Substitutions in a nanobody against a DUF3795 protein

The target was a DUF3795 domain-containing protein from Bacillota, and the sequence used may represent just one domain of it. The site lay in its C-terminal half, where helices and a trailing loop offered a mix of aromatic, polar and charged side chains.

The target sequence was: MKFYAEKDLALCGLACVLCSHEDCSGCKERGCKEGSNCSVYQCATGKGFDGCYQCDEFPCEEKMLQGIRNRAFNRYAKEHGKQALLDRLRDNFEQGIKYHKLDSLKGDYDMIDTENQVIQLIQFGKRNPYVR

The binder, a nanobody, began as: QVKLEESGGGLVQAGGSLRLSCAASERPSRKSDMAWFRQAPGAEREFVAVIDVAFGVTYYADSVKGRFTISRDNAKVTVYLQMNNLKREDTAVYFCAVIEKLGRTLDESSVTYWGQGTQVTVSS

Modelled complex:
Amino acid sequence: MKFYAEKDLALCGLACVLCSHEDCSGCKERGCKEGSNCSVYQCATGKGFDGCYQCDEFPCEEKMLQGIRNRAFNRYAKEHGKQALLDRLRDNFEQGIKYHKLDSLKGDYDMIDTENQVIQLIQFGKRNPYVR
Amino acid sequence: QVKLEESGGGLVQAGGSLRLSCAASERPSRKSDMAWFRQAPGAEREFVAVIDVAFGVTYYADSVKGRFTISRDNAKVTVYLQMNNLKREDTAVYFCAVIEKLGRTLDESSVTYWGQGTQVTVSS
């Protein structure tokens, strides 16, 4: 697994930077075949947004925006900025937190029952005051 | 510049409780964290607890987890540290702090603004 900074955050909030699918360039590079047919992609690009976190209607009723992980990622980006989210995801990845586990589209951020607990994982990760 | 003023320190018997307050001169940025650190005599200043201004999510040092609770007021200008079941090793000067960008570790190098500190002394 690698961190692919160039893949960015998907418009819906998927962390393409940490996606296990090697051949996908991310939705913003139109690498996903469903990109142009995706209702979230069409809505966000039509409104000129860099992500759903920028929309006043967030969280809307779109399926991709109903999941705890995507809502938490979008909420974090709204409050701290997209780059802050990506930096935290990179640091967490370097500390062993897995976005996708082996052969799965689910990982450590999906083992959590609430948006705020996901945000706690984003913000503080596996912090130990004695780890450098 | 944010100025921080701690209060609520004092002398307390072991097993007792204290509540520290930290008033900020202005609301910290929503991108900030507010934290408590402490320094015992002859020791380095160490992390105690932190709260994210925007979300209210918290994190605690292992030595205080389950005994201390960090919280904030609705205006997000005052942060509290409720300290229960106090032990002699909790004796220290407690410092309020603002962290504008949380780094990889929760140590004093992450702190942007410090308070002047308030003494907590736990006796037998």

Residues were numbered sequentially along each chain, without an antibody numbering scheme. All structures and all changes in binding came from computation, and none from experiment.

In the starting model, the binder's CDR2 loop made most of the contacts. Its F55 lay against target R75, Y76, E79, H80 and I119, its V57 against N116, I119, Q120 and F124, and its D52 hydrogen-bonded to Q123. From CDR1, D33 also bonded to target Q123, and R30 formed a salt bridge with E79. Each step altered the best design so far, the incumbent, and was compared with it.

The first step, A54->D + F55->L + L106->V, was predicted to weaken binding greatly. Binder A54 had rested on target E79, so aspartate may have brought two negative charges together. Leucine removed the aromatic ring at 55, and valine shortened a side chain that had lain against target R127. The variant could not be placed reliably, and the loss could not be assigned to any one substitution.

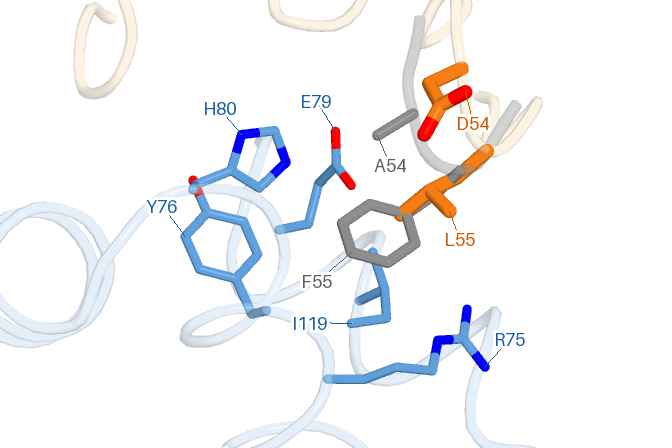
F55->L and A54->D are shown near target R75, Y76, E79, H80 and I119, with old side chains in gray, new ones in orange and target residues in blue. In every panel, a dashed line is a polar contact in that particular model; a bond that most other predictions lack is treated as absent in the text.

With R104->Y, in CDR3, predicted affinity decreased sharply. The arginine had only grazed target Q95 and R127, yet exchanging its flexible, charged side chain for a neutral ring left no dependable pose. Such light contacts did not explain so large a loss.

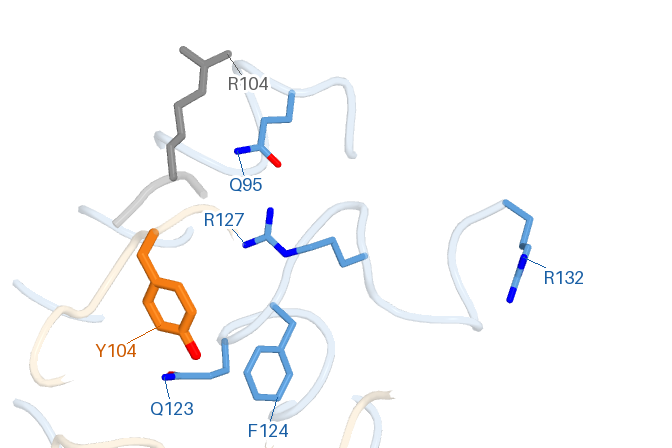
R104->Y is shown with target Q95, Q123, F124, R127 and R132.

Next came D52->R, which made the nanobody far less likely to bind, by the model. The short aspartate had hydrogen-bonded to target Q123. Arginine reversed the charge and added considerable length, either of which could have disrupted that bond, though there was no trustworthy structure to confirm it.

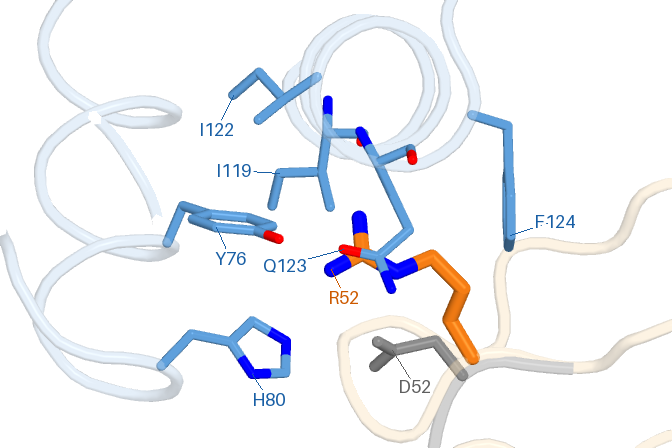
D52->R is overlaid on the earlier pose, among target Y76, H80, I119, Q123 and F124.

D52->E + L102->P gave a predicted loss, though a less severe one, and again an uncertain pose. Glutamate kept the charge at binder position 52 but carried it one carbon farther out, perhaps too far for the bond to target Q123. In CDR3, L102 had only brushed that same glutamine. This step alone could not separate the two effects.

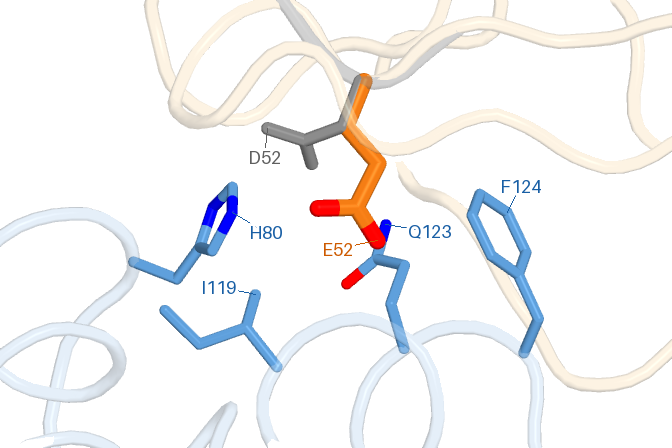
D52->E is overlaid on the earlier pose, beside target H80, I119, Q123 and F124.

The variant D52->G + V57->L + R104->K was predicted to bind much more weakly. Glycine removed the side chain that had bonded to target Q123, and leucine may have been too bulky where valine had fitted against target N116, I119, Q120 and F124. Lysine preserved the charge at 104. With no convincing placement, the share of each remained unknown.

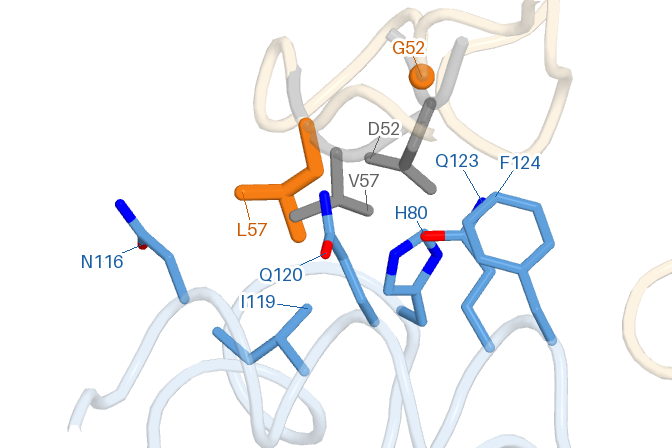
V57->L and D52->G are shown with target H80, N116, I119, Q120, Q123 and F124.

A large predicted loss followed F55->K + T105->S. Binder T105 had scarcely reached target R132, whereas F55 had been well surrounded, making position 55 the likelier cause. Lysine offered no flat face to target Y76 and I119, and would have brought a positive charge near R75, although also near E79. The model found no settled arrangement for it.

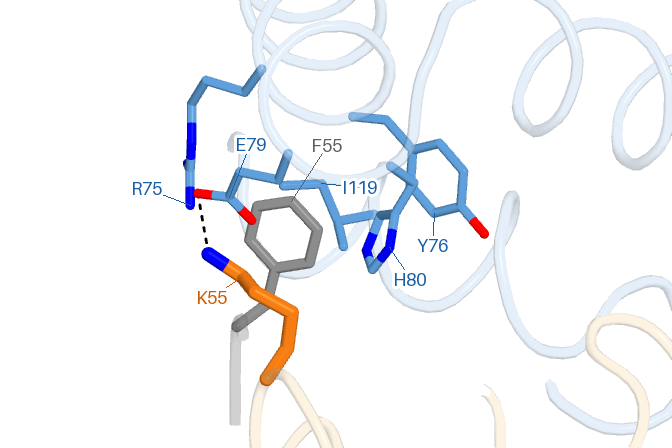
F55->K is shown among target R75, Y76, E79, H80 and I119.

For K31->R + V57->L + T105->E, predicted affinity fell steeply. Binder K31 had leaned on target H80, V57 had sat against the helix bearing I119 and Q120, and T105 had been near R132. The new contacts could not be established. Leucine at 57 had now appeared in two losing variants, but each time in company, so the case against it was only circumstantial.

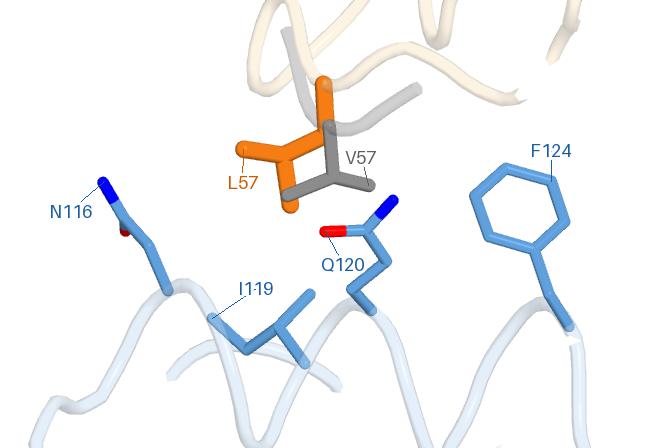
V57->L is shown against target N116, I119, Q120 and F124.

L102->P + T105->R was predicted to strengthen binding, and this variant became the incumbent. The direct contacts explained little, since P102 only brushed target Q123, as leucine had, and R105 had no lasting partner. The whole binder shifted, however. Its Y59 lost a hydrogen bond to the backbone of target R127 and settled against K126, its K65 met target Y130, and its R104 lay against target Q95.

Proline restricts the backbone, so a reshaped CDR3 was one possible reason, although neither substitution was tested alone. Its acceptance here also suggested that glutamate at 52 had been the trouble in the earlier pair.

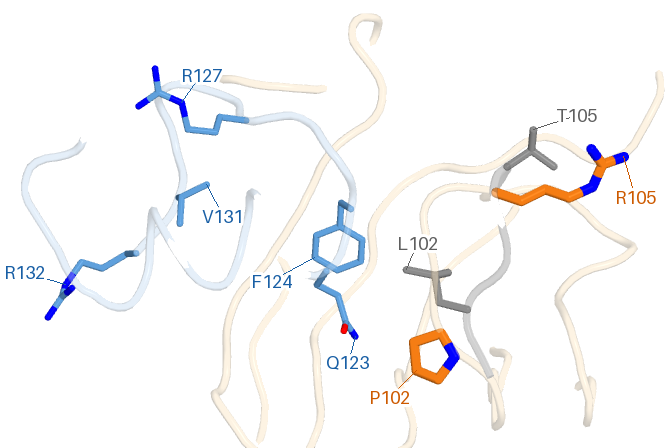
L102->P and T105->R are shown with target Q123, F124, R127, V131 and R132.

On this new background, D52->L was predicted to weaken binding severely. In the incumbent, the aspartate hydrogen-bonded to both H80 and Q123 of the target. Leucine had a similar branched outline but could form neither bond, and no reliable pose emerged. That suggested the position needed polarity as well as a suitable size.

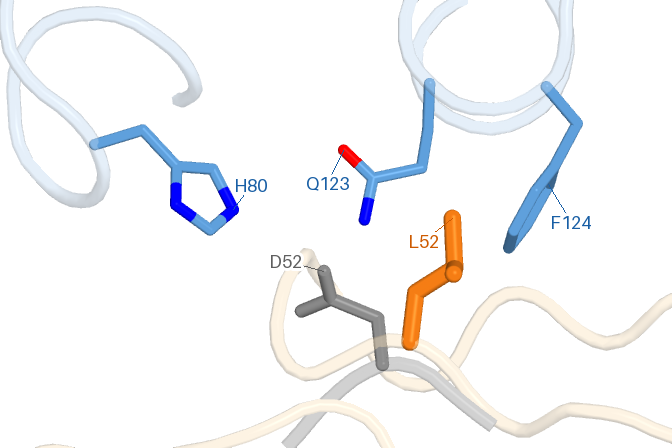
D52->L is overlaid on the earlier pose, next to target H80, Q123 and F124.

F55->W left the nanobody much less likely to bind, by the model. Tryptophan was aromatic too, but its larger double ring probably did not fit where phenylalanine had nestled among target R75, Y76, E79, H80 and I119. The variant's placement was too uncertain to show a particular clash.

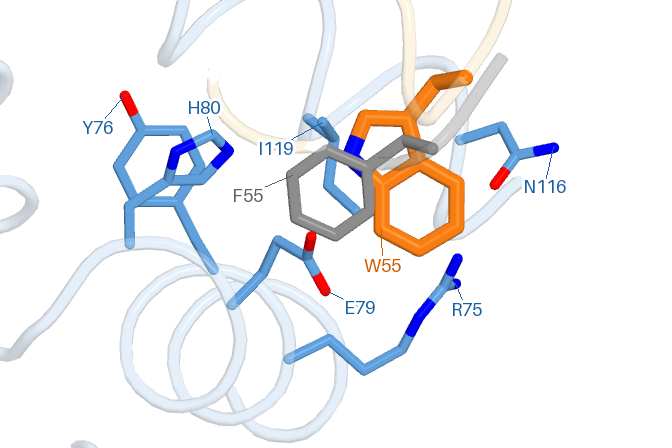
F55->W is shown with target R75, Y76, E79, H80, N116 and I119.

The single substitution D107->S, in CDR3, brought a large predicted loss. The aspartate had made no persistent contact with the target, yet with serine the binder lacked a credible pose. The contacts gave no explanation, and an effect on the loop's own shape was only a possibility.

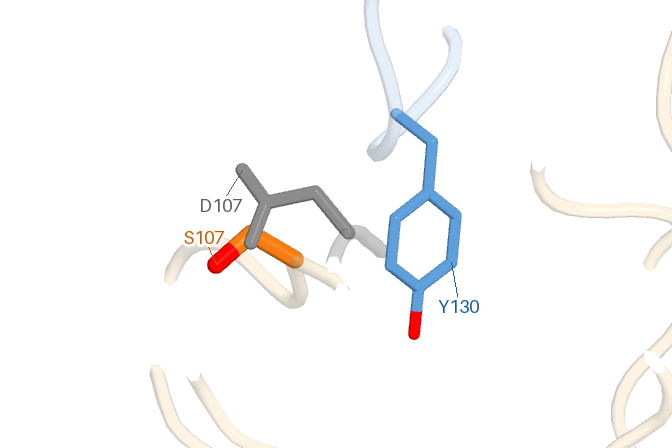
D107->S is shown with target Y130.

With R30->S + T58->H + R104->K, predicted affinity decreased. Serine gave up the salt bridge from binder R30 to target E79 and only skimmed E79 and H80. Histidine at 58 kept the hydrogen bond to target Q120, understandably, since the binder's backbone made it.

R104 in the incumbent, though close to the like charge of target R88, had formed a salt bridge with D91, rested on Q95 and F124, and bonded to the backbone of G125. Lysine held none of these. The pose also moved, parting binder Y59 from target K126 and binder K65 from target Y130. Losing either arginine could have contributed.

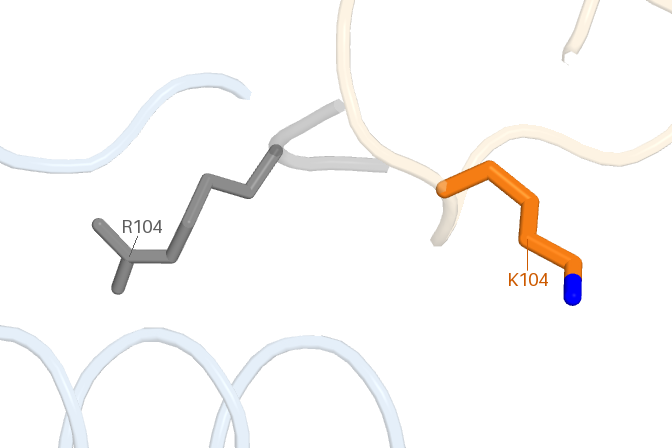
R104->K is shown with the old binder overlaid on the new pose and no target residue near enough to draw.

F55->I + L106->D was predicted to weaken binding greatly. Isoleucine was hydrophobic but lacked the flat ring that had lain among target R75, Y76, E79, H80 and I119. Aspartate put a charge where binder L106 had rested on the nonpolar ring of target F124. Either could have been responsible, and the model could not position the variant with any certainty.

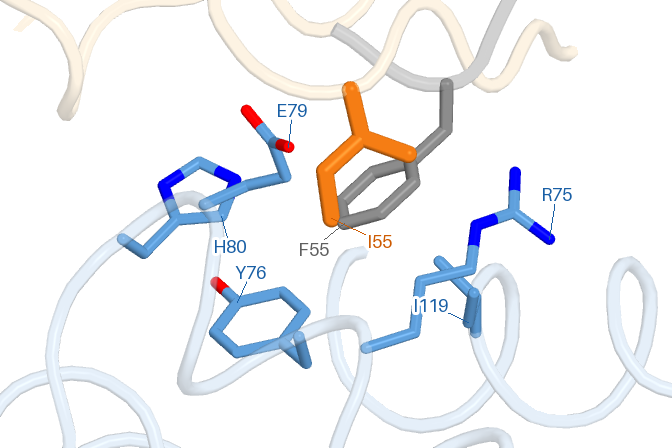
F55->I is shown with target R75, Y76, E79, H80 and I119.

The D52->N variant was predicted to bind more tightly, and it replaced the incumbent. Asparagine lay against target Q123, where aspartate had hydrogen-bonded to H80 and Q123. Binder D33 and V57 gained packing with target F124, while binder T58 lost its backbone bond to Q120. The gain was therefore not evidently a matter of more hydrogen bonds. Taken with arginine, glutamate, glycine and leucine, the result suggested that this position suited a polar group of aspartate's size, and that the charge was dispensable.

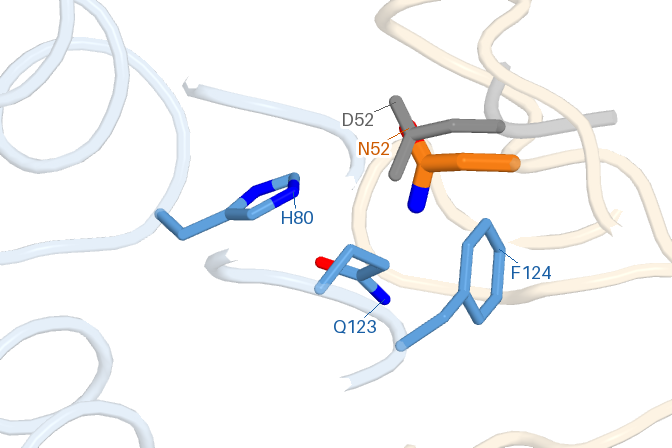
D52->N is shown beside target H80, Q123 and F124.

With D33->L + D107->S + S110->T, predicted affinity increased, and all three passed into the incumbent. Leucine rested on target Q123, where aspartate had hydrogen-bonded to it and touched F124. Binder S107 only grazed target Y130 and V131, and position 110 still had no regular partner. The pose shifted and engaged more of the framework, with binder F37 meeting target Y130, and target R132 gaining a salt bridge from binder E44 and a hydrogen bond from the backbone of R45. Binder N52, Y59 and R104 lost their packing with target Q123, K126 and Q95, respectively. No one substitution could be credited, and since D107->S alone had brought a large predicted loss, its effect apparently depended on the surrounding sequence.

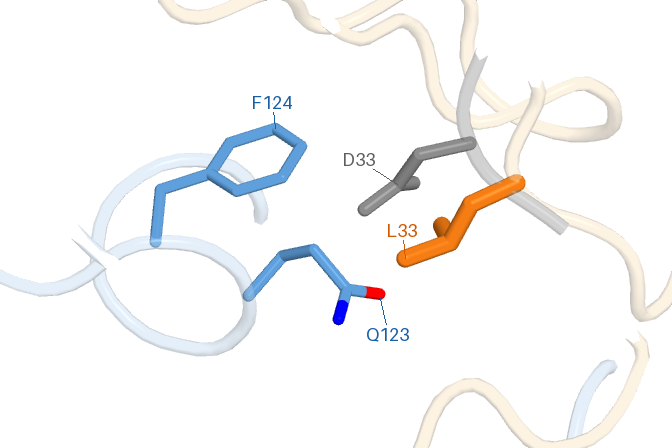
D33->L is shown with target Q123 and F124.

That variant was the best overall, and was predicted to bind far more tightly than the starting nanobody, with a confidently modelled interface. It carried D33->L + D52->N + L102->P + T105->R + D107->S + S110->T.

Its sequence was: QVKLEESGGGLVQAGGSLRLSCAASERPSRKSLMAWFRQAPGAEREFVAVINVAFGVTYYADSVKGRFTISRDNAKVTVYLQMNNLKREDTAVYFCAVIEKPGRRLSESTVTYWGQGTQVTVSS

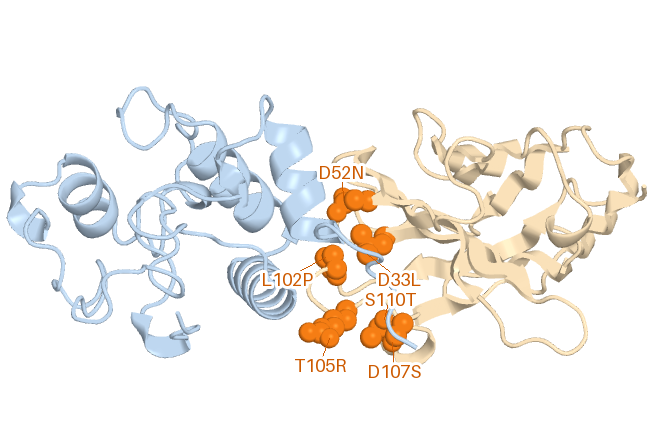
The final complex is shown with the target in pale blue, the binder in pale orange and the side chains that differ from the start as orange spheres.

Against this target, the predictions favored a binder anchored by CDR2. That meant phenylalanine at 55 among target Y76, H80 and I119, probably a compact valine at 57, and a short polar side chain at 52, preferably asparagine, which bonded to target H80 and Q123 in the final model. Around them, binder L33 and P102 met target Q123, while arginines at 30 and 105 paired with target E79 and with D91 and E94, respectively. Binder F37, F47, Y59 and L106 covered the target's trailing loop around P129 and Y130, and E44 paired with its R132.

The predictions went against a larger ring or a nonaromatic side chain at 55, and against long or nonpolar side chains or glycine at 52. Every variant that replaced binder R104 also gave a predicted loss, so even lightly touching CDR3 positions called for caution.